The target is a Sigma-70 family RNA polymerase sigma factor.

Target sequence: MNKKVGESTLYEWLVSYQKLEQEIYYLDWELETYKKELERWCDPEDLGRYTLTKDSKASKLEDIIEDLEKRLAWKMNSIYDLRKLVYSFKGLDQKILVAKYIEGLSLKQIAGEFGHSYGYIRNKHNQILKKIEKSDNDVTIPIDKS

Starting minibinder sequence: MSTAKFFLKDLAERFREERENLSDREIAEEVREPLEFFREMRGDSELVERALAAVPEYADDAEALIEFIEELADE

Predicted complex (target, then binder):
């Protein structure tokens, strides 16, 4: 069976959950930084006193902030869809996915925590990944190229 | 412009596309989940709290709920 060339698989997207969460934190910090700078240019007792320059500076910052807000909202939608996929599984399958991809535990740690052998958890995890591959055709995953 | 506005806009667009496949009650339940997620991730947002409060008020009228969310996104 040949897999179509295209966008990231659900598995690749799932593996990136931790990185996506870190990117959301970084965007939050960037936005706060740019919003504080915009406030300075809008304050006539601060940078806003430079009347010939302030409108150009504020306009550029507003464009940057808007782009970052859109990117942040998109990443939040993406991470929500990943969580929805994980929580659509039931029982032990869901617990393994949450522990591994959202909480970042190794399969060995998961086995210990849930009272199962490593071999059993490893095999169960492989079965879950096969289920994910079967459902991959029903989900379009946007790729953030920025 | 806020992240909440863009999030609400995307949410409304998604549920307009799913409108014909879900009942009014199903849409209300499925709209609530991403709003609660936004609150968990970003903390309090006046817009998101107003959208959440509207969910039970429009539970049997998905068109009105989606329109309310669209209006929140546009101010």

All structures and binding outcomes described here are computed, and none has been measured.

The first mutant, M41->R in helix 2 of the binder, comes out ahead of the starting design in the prediction. Methionine rests against target I24, whereas arginine forms a salt bridge with target E21 and lies along M76. Binder S2 also gains a backbone hydrogen bond to target E69. Arginine probably suits this spot because it combines a greasy stem with a charged tip. This mutant becomes the reference.

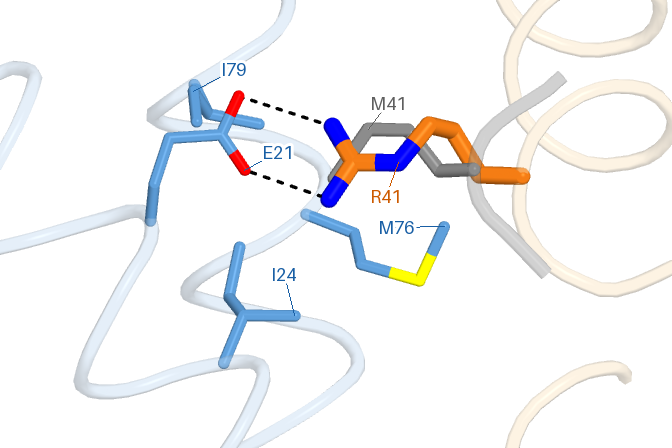
M41->R near target E21, I24, M76 and I79, with the old side chain in gray, the new one in orange and target residues in blue. Only one of the repeated predictions is pictured each time, with dashes for its possible hydrogen bonds; some don't hold up in repeat predictions, and the text doesn't count them.

For R14->K, in binder helix 1, the predicted effect is positive. Lysine preserves the salt bridge to target D81 but gives up arginine's hydrogen bond to N77, so the contacts do not explain the gain. The mutation is carried forward.

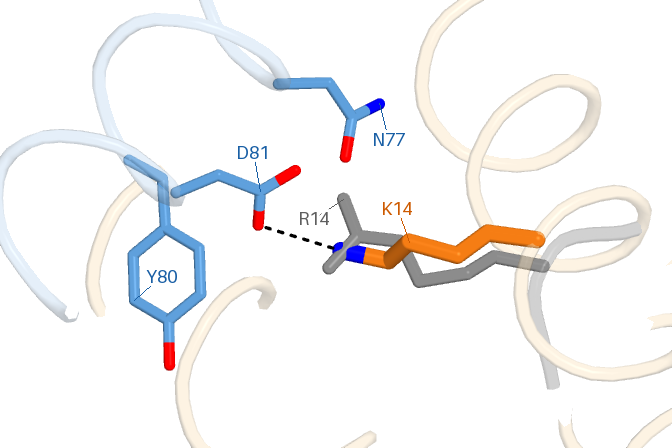
R14->K beside target N77, Y80 and D81.

Combining F7->P, P34->Y and R42->K puts the binder far behind in the prediction. In the reference, F7 lies against target M76 and N77, P34 against Y80, and R42 pairs with D28 while touching M76. The mutant cannot be placed reliably on the target. Proline may disturb helix 1 as well as removing an aromatic ring, but the mutations cannot be judged separately. The reference stands.

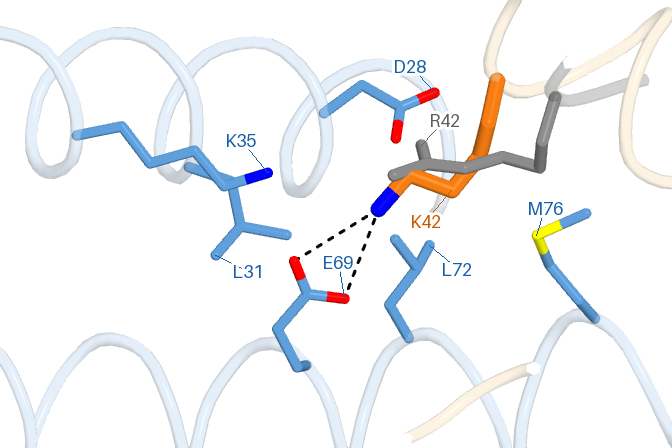
R42->K with target D28, L31, K35, E69, L72 and M76.

M1->A, at the binder's N-terminus, comes out ahead in the prediction. Methionine only grazes target E69 and alanine makes no lasting contact, leaving the improvement without an evident cause at the interface. A1 joins R41 and K14 in the reference.

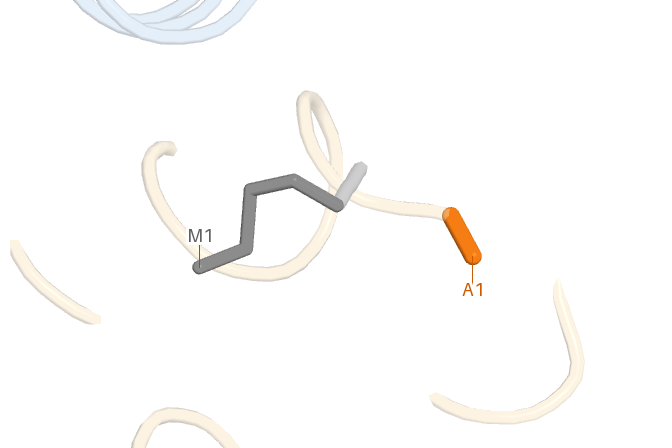
M1->A, with the old binder laid onto the new pose and no target residue near enough to draw.

The predicted effect of F6->V, F7->R and D10->S, all in helix 1, is strongly negative. Binder F6 had rested against target E66, E69 and K70, and F7 against M76 and N77, while D10 only brushed A73, W74 and N77. No dependable binding arrangement emerges for the mutant. Losing both neighboring aromatic rings is a plausible cause, though no single mutation is isolated, and none is kept.

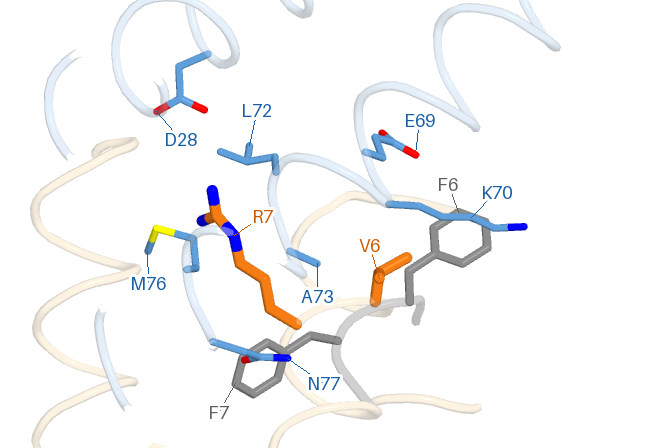
F7->R and F6->V among target D28, E69, K70, L72, A73, M76 and N77.

A mutant carrying S2->D, E33->P and F37->L falls far behind in the prediction. In helix 2, F37 spans target M76, I79, Y80 and R83, but leucine reaches only Y80. P33 still touches Y80 but lacks glutamate's hydrogen bond to it and salt bridge to K84. Binder R42 also leaves target M76, and binder R41 sits near the like charge of target R83. At the N-terminus, D2 makes a backbone hydrogen bond to target E69 and A1 meets E66, which apparently cannot offset the losses along helix 2. The mutant is discarded.

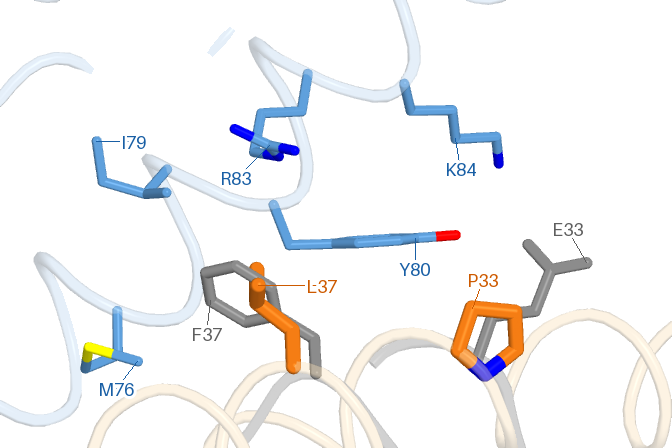
F37->L and E33->P facing target M76, I79, Y80, R83 and K84.

T3->I, in helix 1, comes out level with the reference in the prediction. Threonine contacts target L72 and A73, and isoleucine extends this to L31 and E69. The site seems to have room for a larger nonpolar group without rewarding it, and T3 stays for now.

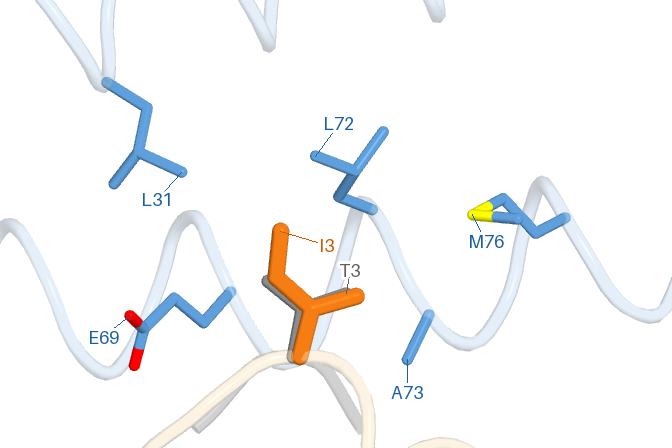
T3->I next to target L31, E69, L72, A73 and M76.

Together, E33->Q, F37->W and R41->S have a neutral predicted effect. Glutamine retains the hydrogen bond to target Y80 but loses the packing against it and the K84 salt bridge. Tryptophan covers M76, I79 and Y80, though not R83. Serine gives up the E21 salt bridge and scarcely reaches M76. The large ring may compensate for these losses, but that is not tested separately. The reference is unchanged.

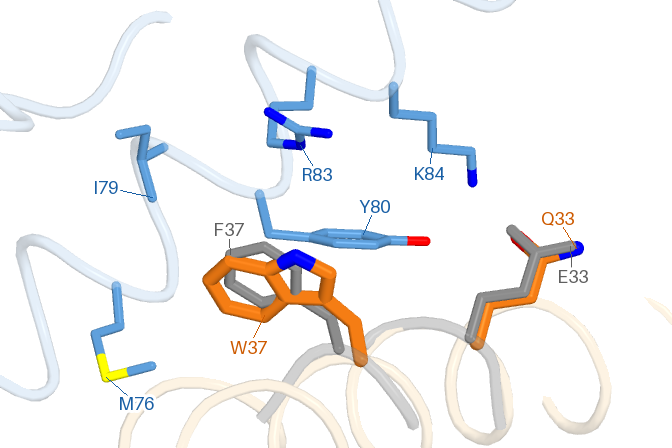
F37->W and E33->Q with target M76, I79, Y80, R83 and K84.

With F6->I, the predicted effect is strongly negative. Isoleucine keeps contact with target E69 and K70 but trades E66 for A73. Elsewhere, binder T3 gains a backbone hydrogen bond to target E69, and binder E33 loses its salt bridge to target K84. These shifts look modest for so large a drop. The flat ring probably covers the aliphatic stems of the charged target residues better than a short, branched side chain can. F6 is retained.

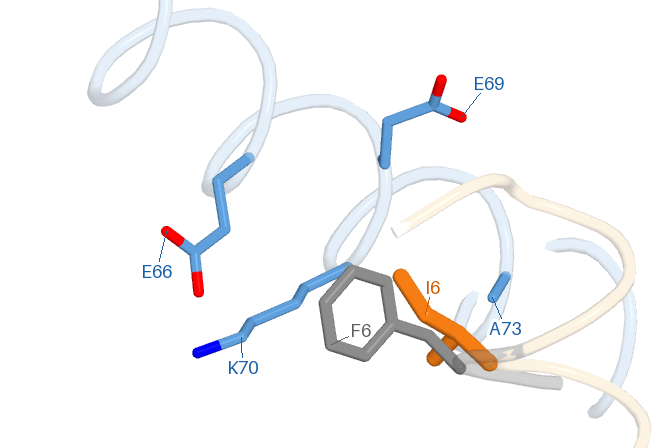
F6->I against target E66, E69, K70 and A73.

L11->F, also in helix 1, leaves the design behind in the prediction. Both side chains make only glancing contact with target N77, and binder R41 loses its contact with target M76. The extra bulk adds nothing at the interface and may disturb the packing of the binder's own helices. Leucine stays.

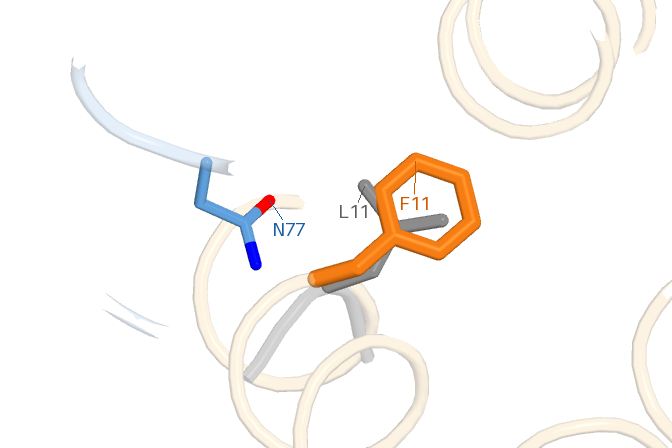
L11->F near target N77.

The predicted effect of R41->K is negative. Lysine still lies against target M76, but it loses the salt bridge to E21 and sits close to the positively charged R83. Positive charge alone therefore seems insufficient here: arginine's longer reach may be what brings it to the acidic partner. The reference keeps R41.

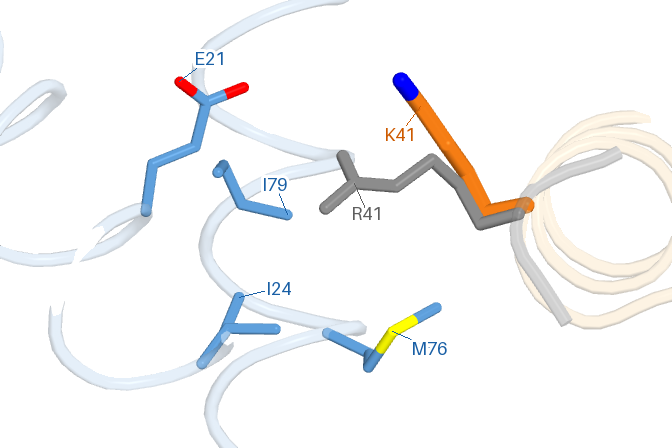
R41->K with target E21, I24, M76 and I79.

D10->W, F38->I and R42->Y jointly come out behind in the prediction. Tryptophan turns a marginal position into one that contacts target A73, M76 and Y80 and hydrogen-bonds to N77. However, I38 nearly loses the M76 contact that F38 made, and Y42 exchanges the D28 salt bridge and M76 contact for packing against I24 and Y25. The binder also shifts on the target. Its T3 leaves L72 and A73 to hydrogen-bond with D28, and its F6 moves off E66 onto L72 and A73. The new contacts appear to cost a better overall fit, and the set is dropped.

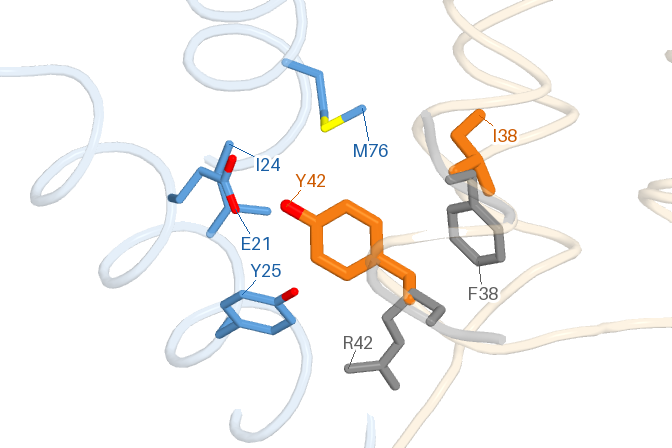
R42->Y and F38->I near target E21, I24, Y25 and M76, with the old binder laid onto the new pose.

The mutant with T3->V, D10->N and E30->D comes out ahead in the prediction. Valine keeps threonine's contacts with target L72 and A73 and adds E69. Where D10 only skimmed the surface, asparagine settles against target W74 and N77 and hydrogen-bonds to N77. In helix 2, D30 preserves the salt bridge to target K84. A neutral amide that can both donate and accept hydrogen bonds plausibly suits N77, but the gain belongs to the set as a whole. All three mutations enter the reference.

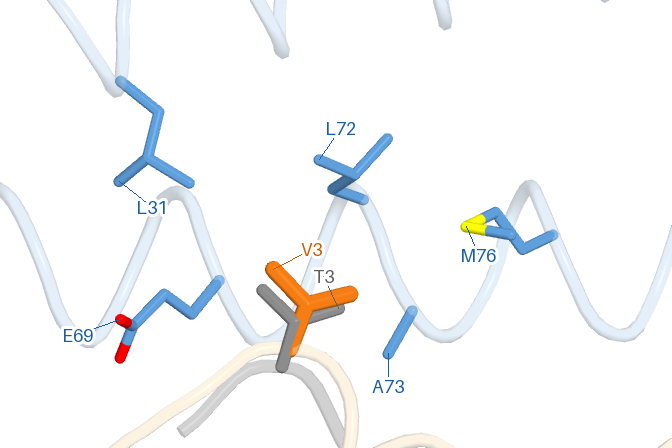
T3->V beside target L31, E69, L72, A73 and M76.

The reversion K14->R has a negative predicted effect. Either residue forms the salt bridge with target D81, but with arginine the backbone of binder F7 loses a hydrogen bond to target N77. The bulkier tip may alter how helix 1 sits. The result agrees with the earlier preference for lysine, which remains.

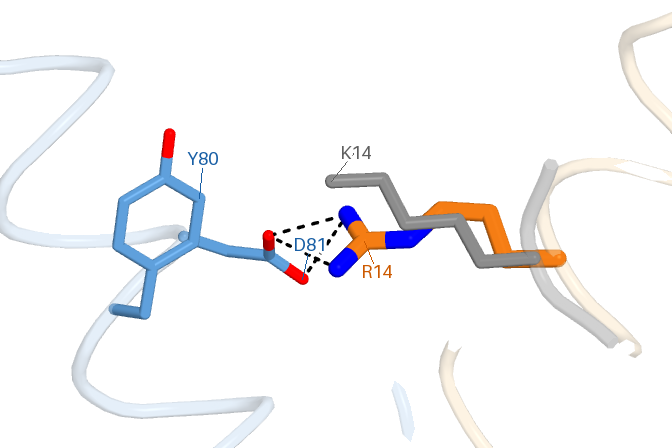
K14->R with target Y80 and D81.

P34->A, in helix 2, is neither ahead nor behind in the prediction. Alanine touches target Y80 as proline does, although binder E33 no longer packs against that ring. Either compact side chain seems adequate, and the reference keeps proline.

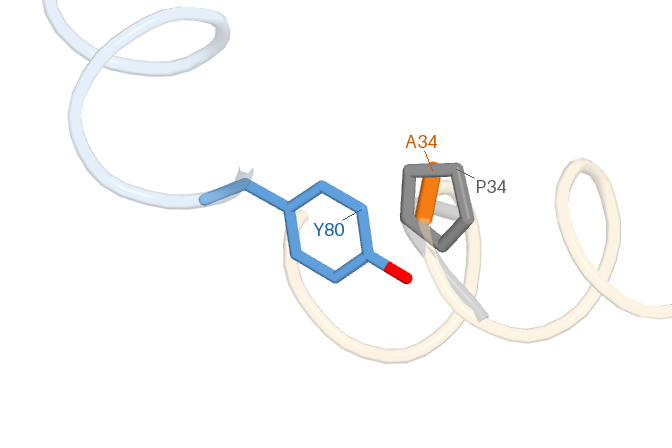
P34->A against target Y80.

For A1->S, P34->A and F68->A together, the predicted effect is again neutral. Serine makes a hydrogen bond to target E69, which alanine only brushes, and A34 maintains the contact with Y80. Position 68, in binder helix 4, has no stable contact with the target in either form. The added hydrogen bond may count for little at a flexible chain end. None of these mutations is adopted.

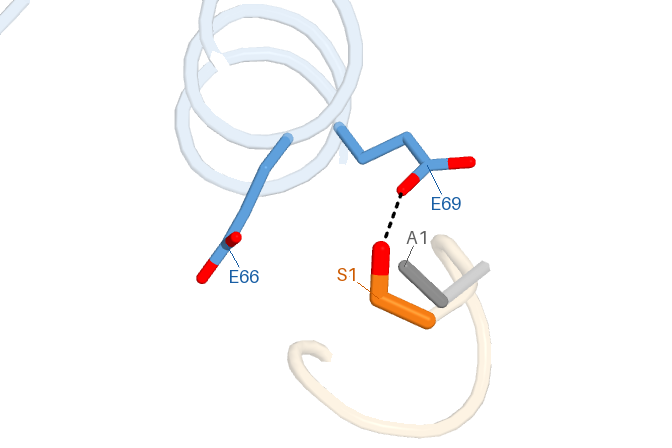
A1->S near target E66 and E69.

E33->D draws level with the reference in the prediction. The shorter aspartate still touches target Y80 but no longer hydrogen-bonds to it, and binder D30 loses its salt bridge to target K84. These polar links appear dispensable in this setting. E33 is left in place.

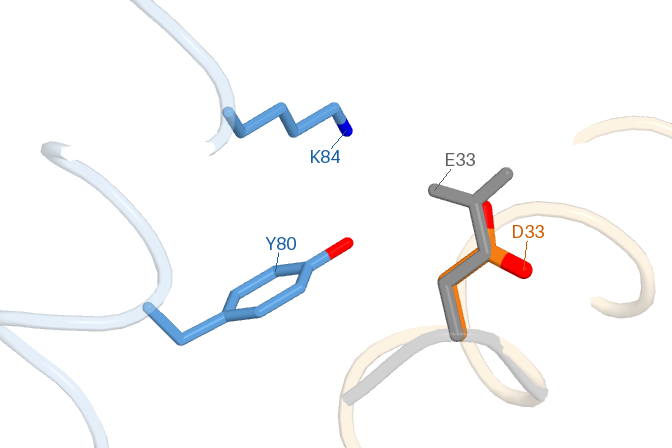
E33->D with target Y80 and K84.

A4->L, E36->L and F38->Y produce essentially no change in the prediction. Binder positions 4 and 36, in helices 1 and 2, stay clear of the target before and after mutation. Tyrosine at 38 makes only faint contact with target M76, where phenylalanine sits more closely, and the combination seems to tolerate this. The reference is retained.

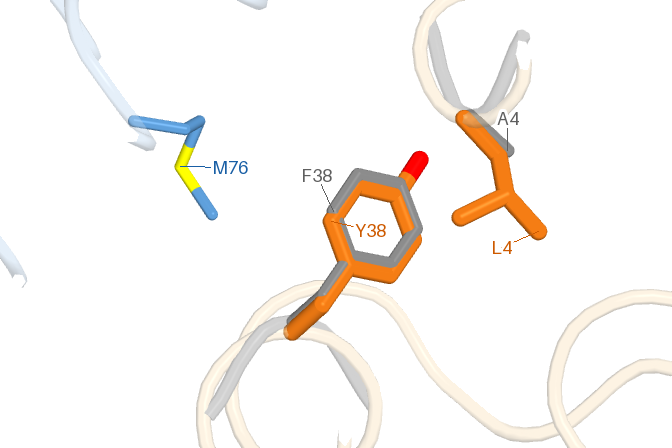
F38->Y and A4->L, with target M76.

The best design overall carries M1->A, T3->V, D10->N, R14->K, E30->D and M41->R. It comes out far ahead of the starting design in the prediction, with a confidently modelled interface.

Final sequence: ASVAKFFLKNLAEKFREERENLSDREIAEDVREPLEFFRERRGDSELVERALAAVPEYADDAEALIEFIEELADE

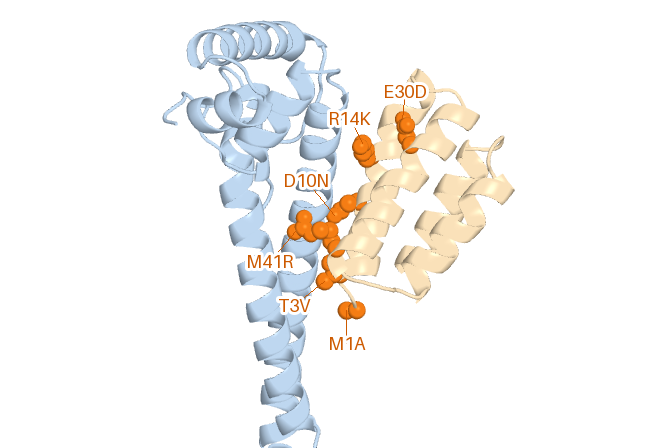
The final complex, with the target in pale blue, the binder in pale orange and side chains that differ from the start as orange spheres.

Against this target, the predictions favor a binder that lays aromatic side chains from helices 1 and 2 along the helical surface running from target E66 to K84. Phenylalanine at binder position 6, over target E66, E69 and K70, has the clearest support. Binder F7, F37 and F38 gather around target M76, with F37 also covering I79, Y80 and R83, although they were only mutated in combinations. Position 3 accepts threonine, valine or isoleucine against target L72 and A73, and position 34 accepts proline or alanine against Y80.

Around this core, the predictions favor arginine over methionine or lysine at binder position 41, where it reaches target E21, and lysine over arginine at 14, opposite target D81. The best design also pairs R42 with target D28 and N10 with target N77, and does better with alanine than methionine at its N-terminus. The polar links from binder positions 30 and 33 to target K84 and Y80 seem less important.

The predictions disfavor isoleucine at binder position 6, phenylalanine at 11, and a positive charge at 41 that misses target E21 and sits near R83. Combinations that put proline at 7 or 33, or replace F7 or F37 with a non-aromatic residue, also fare poorly. Added contacts do not by themselves improve predicted binding, particularly when they come with a shift in the binder's position.